# Changing an antibody Fv against a Nocardia immunity protein 35 domain

The target is an immunity protein 35 domain-containing protein from Nocardia, possibly just one domain of it.

Target sequence: MWSEAADLELLMDRLAAAGVAMLLRVDVERFDAGRPHWTVLLSGPALYPDNTIRVDAHGLGTGITRGLQRLREHDGDWEWLDDWV

Its site spans helices, strands and loops. It is rich in arginine (Arg25, Arg30, Arg35, Arg54, Arg66, Arg70), interspersed with acids such as Glu29, Asp56 and Glu73.

Starting Fv: VH: EVQLQESGPSLVKPSQTLSLTCSVTGDSIENEFWSWIRKFPGNKLEYMGYIDDVGSANYHPSLKSRISITRDTSKNQYYLQLNSVTTEDTATYYCASYNLDVWGAGTTVTVSS VL: DIVLTQSPATLSVTPGDSVSLSCRASQSVSEELHWYQQKSHESPRLLIKYASERESGIPSRFSGSGSGTDFTLSINSVETEDFGMYFCQQGIKLPKTFGGGTKLEIK

Modelled complex:
């Protein structure tokens, strides 16, 4: 088991409790092209009526951090994200 | 490898609908979000909006009442419609990837009688 | 809408000079500030993403710095192909917005 898996699970659970779904994927076409191939999508009721946050990055950790930084700037109680970025 | 090309009329009359097509090659449009941007005379850039990977669009608030961004995944194309144009809509229109790292060549549209 | 104010509007230089272009945001954009170059009759070209990350293929004489509201694009030893328009762009909050641009021109 990955040593970081429990931390990611905890983050995703906390996001869900705050009304934010997180989806992580690898894009094969971008990988083959040498483009940023890790996609981080944030969505859900807390972003409504706004939009999905989408970040594409070369590393998953970078992608998550950038997605959370964007979420941090949304209206709402997001100061707790400072412990994760 | 990923390439975008705008096509459509270069001249549109006031009150008509401006319709542009972006043809995407080198990637499926279902794999990313896609944008429209325009540049006015005087070098002012305006982000007009995007279409996401499931076909939903988000628009600049100032354009929301008259803009539509749609797609046809079978043609790997996405589209801009801008209704009720005036001479103030004269600009060079660009399609681009959501992250604005890949741009089309741009197409200049003049709105004039 | 987040307003990006670029200064100066025009910067006249001799090739070989080093220059700095300023972009100031009306509210924090964290590090999500990107820089583009646009030469005459071309589409915009991404130079720097996320304040300081140089895009692949961009010469090392281009560098970016800043966070929050104050950002700088630096060009060390301007070359003749560098003349044109430079735009900053924020993506932290919708709608995405651009600065008014800085024109880099030959003195």
């Amino acid at each position: 088991m990955w040593s970081e898996a429990a931390d990611l699970e905890l983050l995703m659970d906390r996001l869900a409790a705050a009304g934010v779904a997180m989806l992580l994927r690898v894009d094969v076409e971008r990988f083959d092209a040498g483009r940023p191939h890790w996609t981080v999508l944030l969505s859900g009721p807390a972003l409504y009526p706004d939009n999905t946050i989408r970040v594409d990055a070369h590393g998953l950790g970078t992608g998550i951090t950038r997605g959370l930084q964007r979420l941090r700037e949304h209206d709402g109680d997001w100061e707790w994200l400072d412990d994760w970025v | 490898e990923v390439q975008l090309q705008e096509s459509g009329p270069s001249l549109v009359k006031p009150s008509q609908t401006l319709s542009l097509t972006c043809s995407v090659t080198g990637d499926s449009i279902e794999n990313e979000f896609w944008s429209w941007i325009r540049k006015f005379p005087g070098n002012k850039l305006e982000y007009m909006g995007y279409i996401d990977d499931v076909g939903s669009a988000n628009y600049h608030p100032s354009l929301k009442s008259r803009i539509s961004i749609t797609r046809d995944t079978s043609k790997n194309q996405y589209y801009l419609q801008l209704n009720s144009v005036t001479t103030e809509d004269t600009a060079t229109y660009y399609c681009a990837s959501y992250n604005l790292d890949v741009w089309g060549a741009g197409t200049t549209v003049t709105v004039s009688s | 809408d987040i307003v990006l104010t670029q200064s100066p509007a025009t910067l006249s230089v001799t090739p070989g000079d080093s220059v700095s272009l300023s972009c100031r945001a009306s509210q924090s954009v964290s590090e999500e500030l990107h820089w583009y170059q646009q030469k005459s009759h071309e589409s915009p070209r991404l130079l720097i993403k996320y304040a300081s990350e140089r895009e692949s293929g961009i010469p090392s004489r281009f560098s970016g710095s800043g966070s929050g509201t104050d950002f700088t694009l630096s060009i060390n030893s301007v070359e003749t192909e560098d003349f044109g328009m430079y735009f900053c762009q924020q993506g932290i909050k919708l709608p995405k917005t651009f600065g008014g641009g800085t024109k880099l021109e030959i003195k």

Binder residues are marked VH or VL and numbered sequentially along each chain; unmarked residues belong to the target. Every structure and binding effect described here is computed, not measured. Each mutant is made from the running best and compared with it.

## The CDR3 loops and CDR-H1

VH p.Asp101Gly + VL p.Leu94Asn replaces an aspartate paired with Arg35 and a leucine resting on Asn51. The mutant is disfavored by the calculation. VL Asn94 hydrogen-bonds to the Asp50 backbone, but VH Gly101 makes no lasting contact, and VH Asn99 loses its bond to Asp56. The missing salt bridge is a plausible cost, though either change could be responsible.

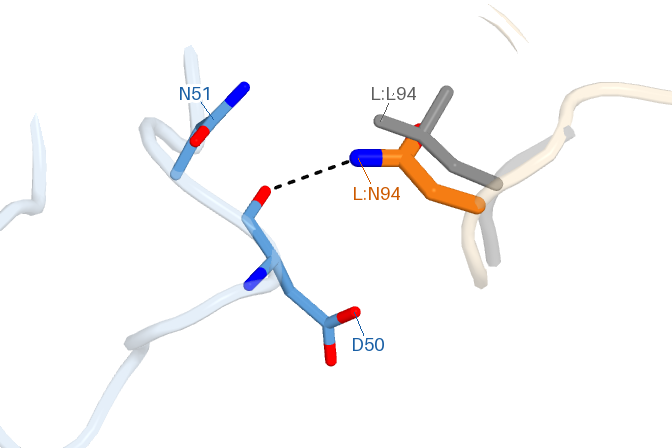
VL p.Leu94Asn near Asp50 and Asn51, with the old side chain gray, the new one orange and target residues blue. These views use one predicted model apiece and draw its polar contacts as dashes; the text follows the consensus of the predictions, so the two can differ.

VH p.Asp27Trp changes a CDR-H1 aspartate lying near the like charge of Glu29. It is predicted to improve binding and becomes the running best. The tryptophan lies against Glu29 and Arg35, while VH Glu32 trades its Arg35 salt bridge for one with Arg54. Replacing charge repulsion with a broad ring that can cover long side chains probably explains the gain.

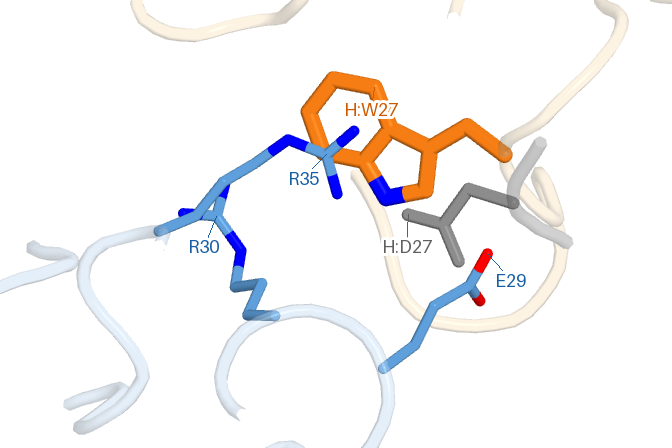
VH p.Asp27Trp with Glu29, Arg30 and Arg35.

VH p.Gly26Leu + VL p.Gly91Ile adds side chains to two glycines, the first grazing Glu29 and Arg35, the second Arg70. The calculation strongly disfavors the pair. VH Leu26 finds no steady partner, and VL Ile91 still only brushes Arg70. VH Trp27 leaves Arg35 and VH Phe33 leaves Thr52, suggesting that the added bulk shifts the fit.

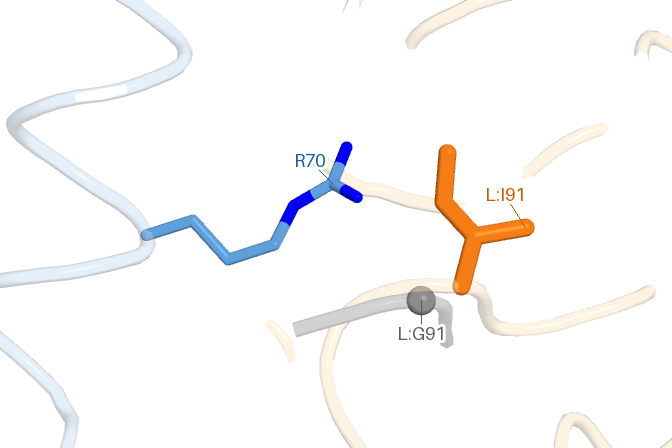
VL p.Gly91Ile beside Arg70.

## Asp56 and the helix bearing Arg70

In VH p.Asn99Asp + VL p.Ser30Asn, the old asparagine hydrogen-bonds to Asp56 and the old serine sits against Glu73. This mutant is favored by the calculation, and both changes carry forward. VH Asp99 now faces the like charge of Asp56, VL Asn30 only skims Gln69 and Glu73, and VL Ile92 gains contact with Gln69. These contacts do not readily explain the result, although an extra acid may suit so arginine-rich a surface.

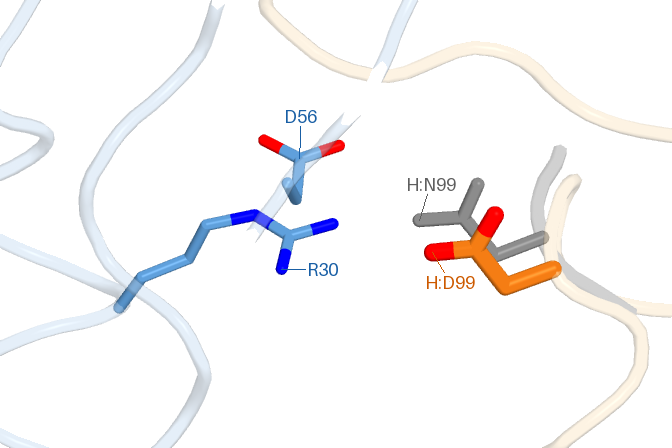
VH p.Asn99Asp with Arg30 and Asp56.

VH p.Asn58Thr + VL p.Ile92Asp alters an asparagine at the fringe of Asp50 and Asn51 and an isoleucine spanning Gln69, Arg70 and Glu73. Binding is predicted to be greatly impaired. VH Thr58 has no stable contact, and VL Asp92 exchanges the packing for a negative charge near Glu73. That exchange is the likelier cause, and a new salt bridge from VH Asp99 to Arg30 does not compensate.

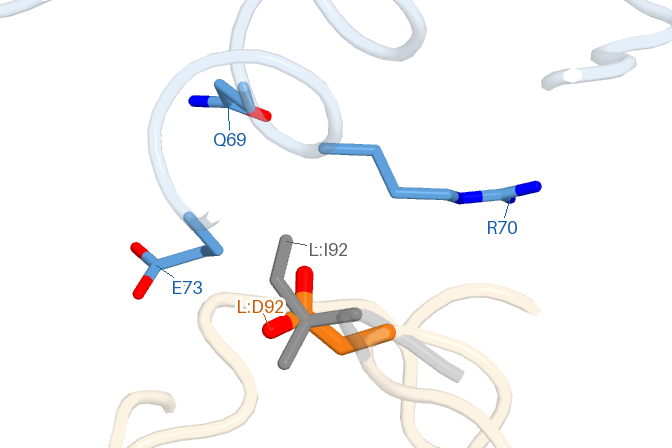
VL p.Ile92Asp with Gln69, Arg70 and Glu73.

VL p.Glu32Asp + VL p.Gly91His changes two neighbors of Arg70: a glutamate that lies against it in a salt bridge and a glycine that hardly reaches it. The calculation favors this mutant, making it the running best. VL Asp32 keeps the salt bridge, VL His91 contacts Arg70 with packing and hydrogen bonds, and VL Tyr50 adds a hydrogen bond to it too. Histidine offers a flat, polar partner that the earlier isoleucine could not, and the shorter acid may leave it room, but their contributions cannot be separated.

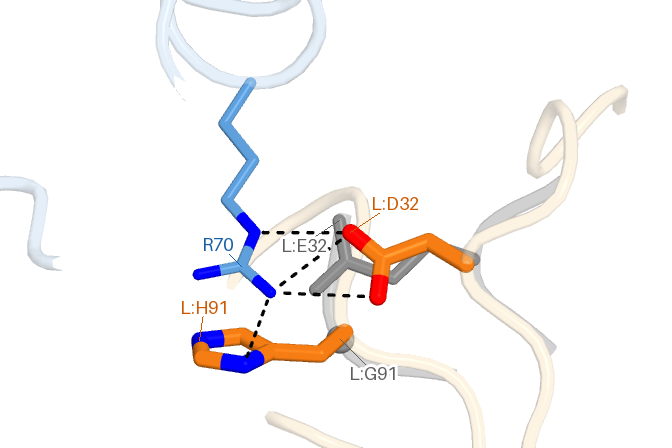
VL p.Gly91His and VL p.Glu32Asp around Arg70.

## The heavy chain over the strands and around Glu29

VH p.Asn31Leu + VH p.Asp53Leu replaces an asparagine with backbone hydrogen bonds to Arg25 and Arg54, and an aspartate loosely adjoining Arg25, Leu41 and Arg54. The predicted result is severely impaired binding. The backbone bonds persist and VH Leu31 leans on Arg25, while VH Leu53 stays peripheral. No lost contact accounts for this; perhaps leucines poorly replace polar groups beside arginines.

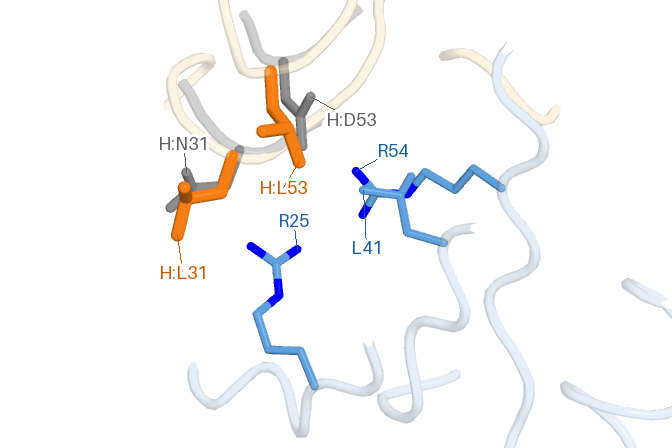
VH p.Asn31Leu and VH p.Asp53Leu with Arg25, Leu41 and Arg54.

VH p.Asp53Asn + VH p.Asp99Phe removes that same peripheral aspartate and the one near Asp56. This combination is heavily disfavored by the calculation. The complex cannot be modelled with confidence, so its contacts are unknown. Lost negative charge or crowding by the ring are possible causes.

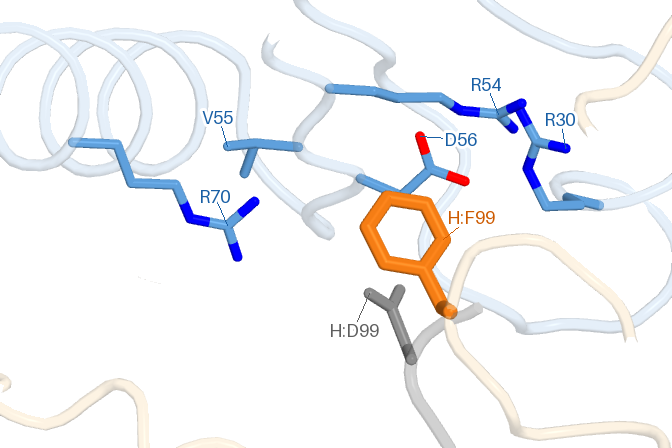
VH p.Asp99Phe with Arg30, Arg54, Val55, Asp56 and Arg70.

VH p.Ser28His + VH p.Tyr98Thr changes a serine with a backbone hydrogen bond to Glu29 and a tyrosine lying on Arg54. Together they are predicted to impair binding sharply. VH His28 keeps the backbone bond and adds further contact with Glu29, but VH Thr98 no longer holds any target residue. Losing the aromatic cover on Arg54 probably outweighs the additions.

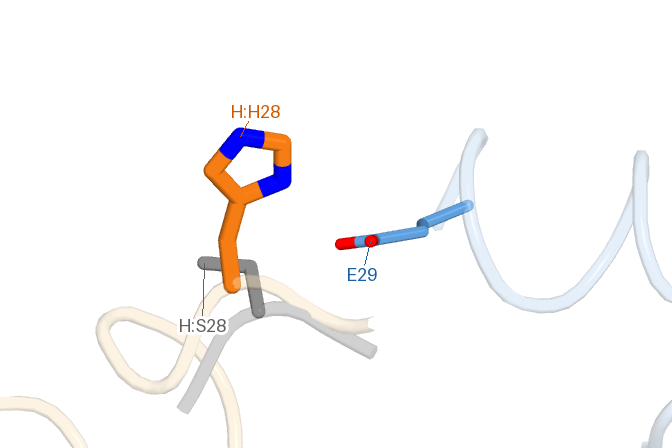
VH p.Ser28His beside Glu29.

VH p.Gly26Leu is now tested alone, at a glycine that just brushes Glu29. Predicted binding is essentially unchanged, and the running best stays. The leucine is equally marginal to the interface. This points to VL p.Gly91Ile as the main liability in the earlier pair, although the background has since changed.

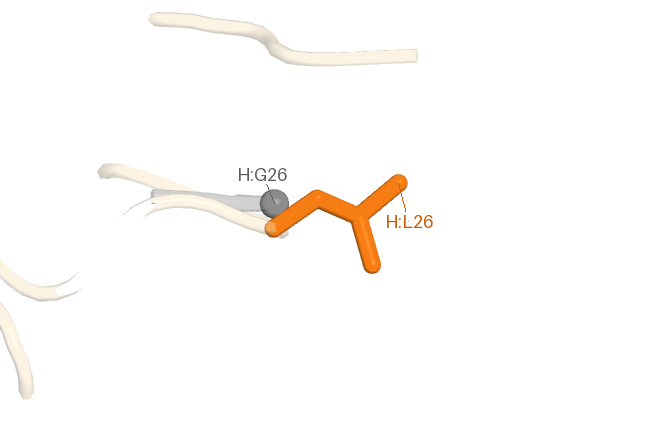
VH p.Gly26Leu, with no target residue close enough to be drawn.

VH p.Phe33Tyr + VH p.Asp99Gln alters a ring seated on Leu41, Thr52 and Arg54, plus the aspartate near Asp56. The mutant is strongly disfavored by the calculation. VH Gln99 hydrogen-bonds to Asp56 and lies against it, but VH Tyr33 retains only Arg54. The added hydroxyl may fit poorly near Leu41, and the loss of the acid may also matter.

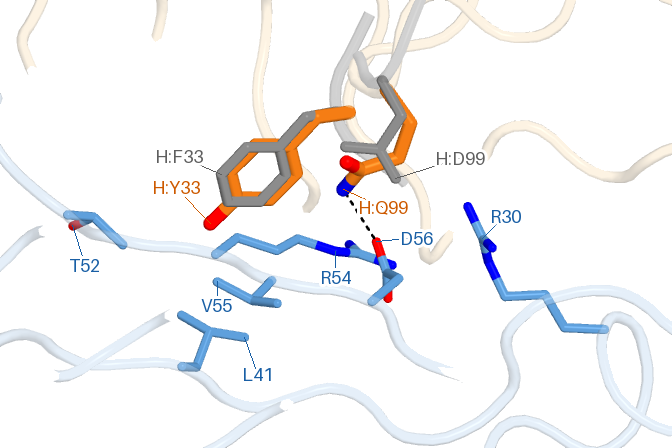
VH p.Phe33Tyr and VH p.Asp99Gln with Arg30, Leu41, Thr52, Arg54, Val55 and Asp56.

VH p.Glu32Trp replaces a glutamate that bridges to Arg30 and Arg54 while lying near Asp27 and Asp56. This single change is predicted to impair binding greatly. The tryptophan rests on Arg30, but the salt bridges vanish, along with the backbone hydrogen bonds from VH Ser28 to Glu29 and VH Asn31 to Arg25. Charge pairing here seems worth more than relief from nearby acids, and the ring may also displace the loop.

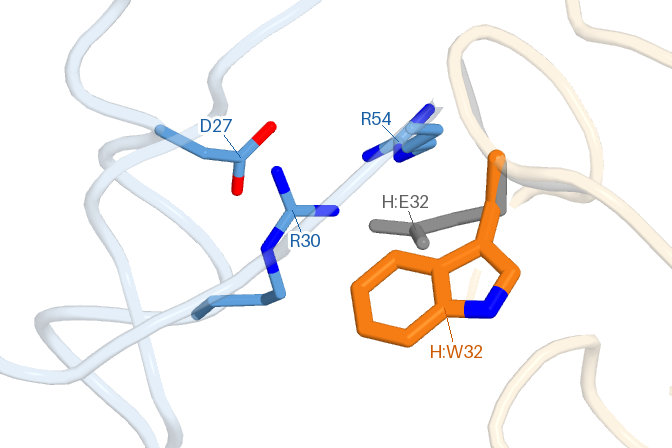
VH p.Glu32Trp with Asp27, Arg30 and Arg54.

## CDR-L3 and the edges of the site

VL p.Ile92Phe enlarges the side chain covering Gln69, Arg70 and Glu73. The calculation disfavors it. Phenylalanine touches the same residues, so the contacts give no clear reason; isoleucine's compact shape may simply fit the helix better.

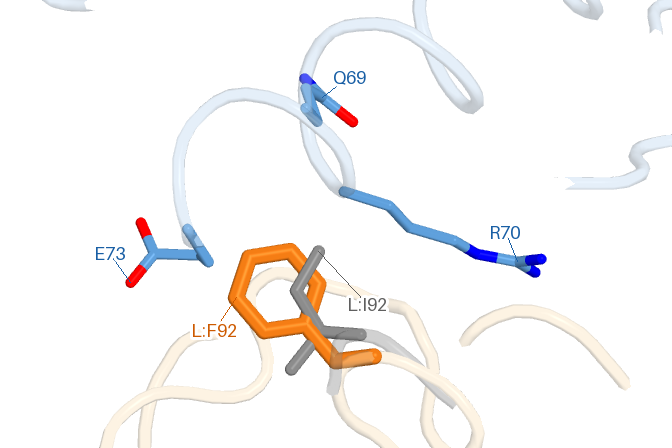
VL p.Ile92Phe against Gln69, Arg70 and Glu73.

VH p.Trp27Asp + VL p.Leu94Asn reverts the tryptophan on Glu29 and Arg35 and changes a leucine now only grazing Asn51. Binding is predicted to be much impaired. VL Asn94 hydrogen-bonds to Asn51, but VH Asp27 again meets the charge of Glu29, VH Ser28 loses its bond there, and VL His91 loses a hydrogen bond to Arg70. The earlier gain from tryptophan alone suggests that the reversion is costly, though the asparagine may contribute.

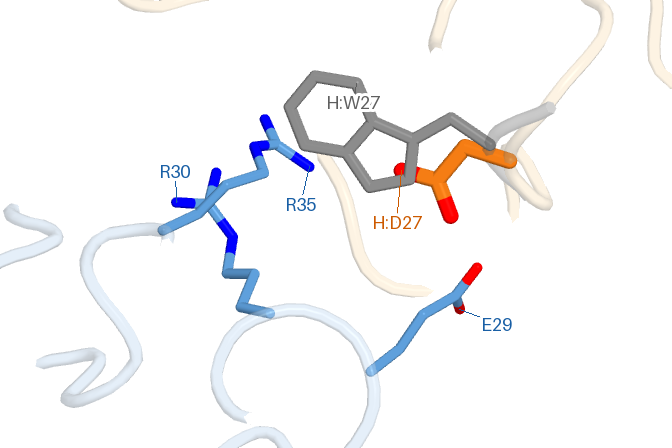
VH p.Trp27Asp with Glu29, Arg30 and Arg35.

VL p.Lys93Arg + VL p.Leu94Met changes residues in slight contact with Glu73 and Asn51, respectively. The calculation is about neutral on this mutant, and neither change is kept. VL Arg93 hydrogen-bonds to the Glu73 backbone, while VL Met94 has no persistent partner. Such edge contacts probably count for little, or offset each other.

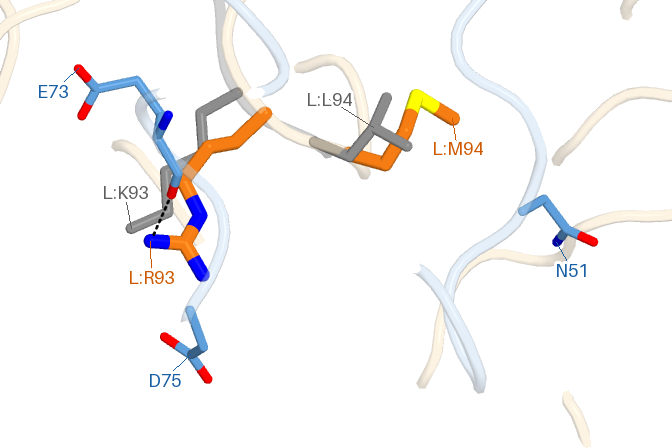
VL p.Lys93Arg and VL p.Leu94Met with Asn51, Glu73 and Asp75.

## What the target wants from a binder

The best design carries VH p.Asp27Trp + VH p.Asn99Asp + VL p.Ser30Asn + VL p.Glu32Asp + VL p.Gly91His. It is predicted to bind far better than the start, with a confidently modelled interface.

Final Fv: VH: EVQLQESGPSLVKPSQTLSLTCSVTGWSIENEFWSWIRKFPGNKLEYMGYIDDVGSANYHPSLKSRISITRDTSKNQYYLQLNSVTTEDTATYYCASYDLDVWGAGTTVTVSS VL: DIVLTQSPATLSVTPGDSVSLSCRASQSVNEDLHWYQQKSHESPRLLIKYASERESGIPSRFSGSGSGTDFTLSINSVETEDFGMYFCQQHIKLPKTFGGGTKLEIK

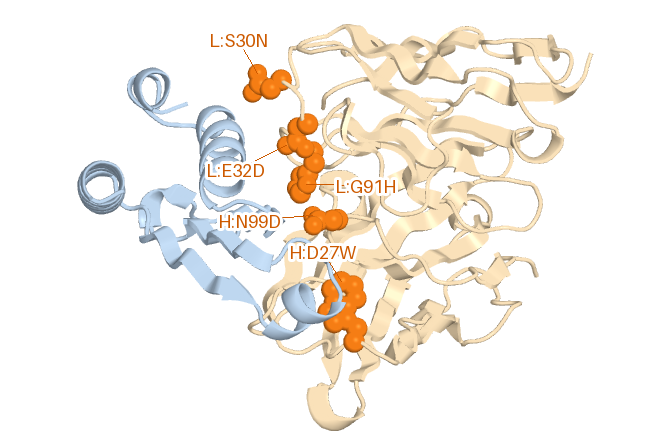
The final complex, with the target pale blue, the binder pale orange and side chains that differ from the start as orange spheres.

The predictions favor meeting this target's arginines with acids and flat rings, each in its place. In the heavy chain, the clearest cases are VH Trp27 over Glu29 and Arg35, and VH Glu32 between Arg30 and Arg54. Paired changes also support keeping VH Phe33 and VH Tyr98 on Arg54, and the acid VH Asp99 despite nearby Asp56.

In the light chain, they favor surrounding Arg70 with VL Asp32, VL His91 and VL Tyr50, with the compact, nonpolar VL Ile92 along the helix. VL Glu53 pairs with Arg66, though its importance is untested. VH position 26 and VL positions 93 and 94 tolerate some changes without predicted gain.

The calculations argue against an acid at VH position 27, tryptophan at VH position 32 and phenylalanine at VL position 92. Less directly, they discourage aspartate at VL position 92, isoleucine at VL position 91, leucines at VH positions 31 and 53 together, and giving up aromatic packing on the strands for a hydrogen bond elsewhere.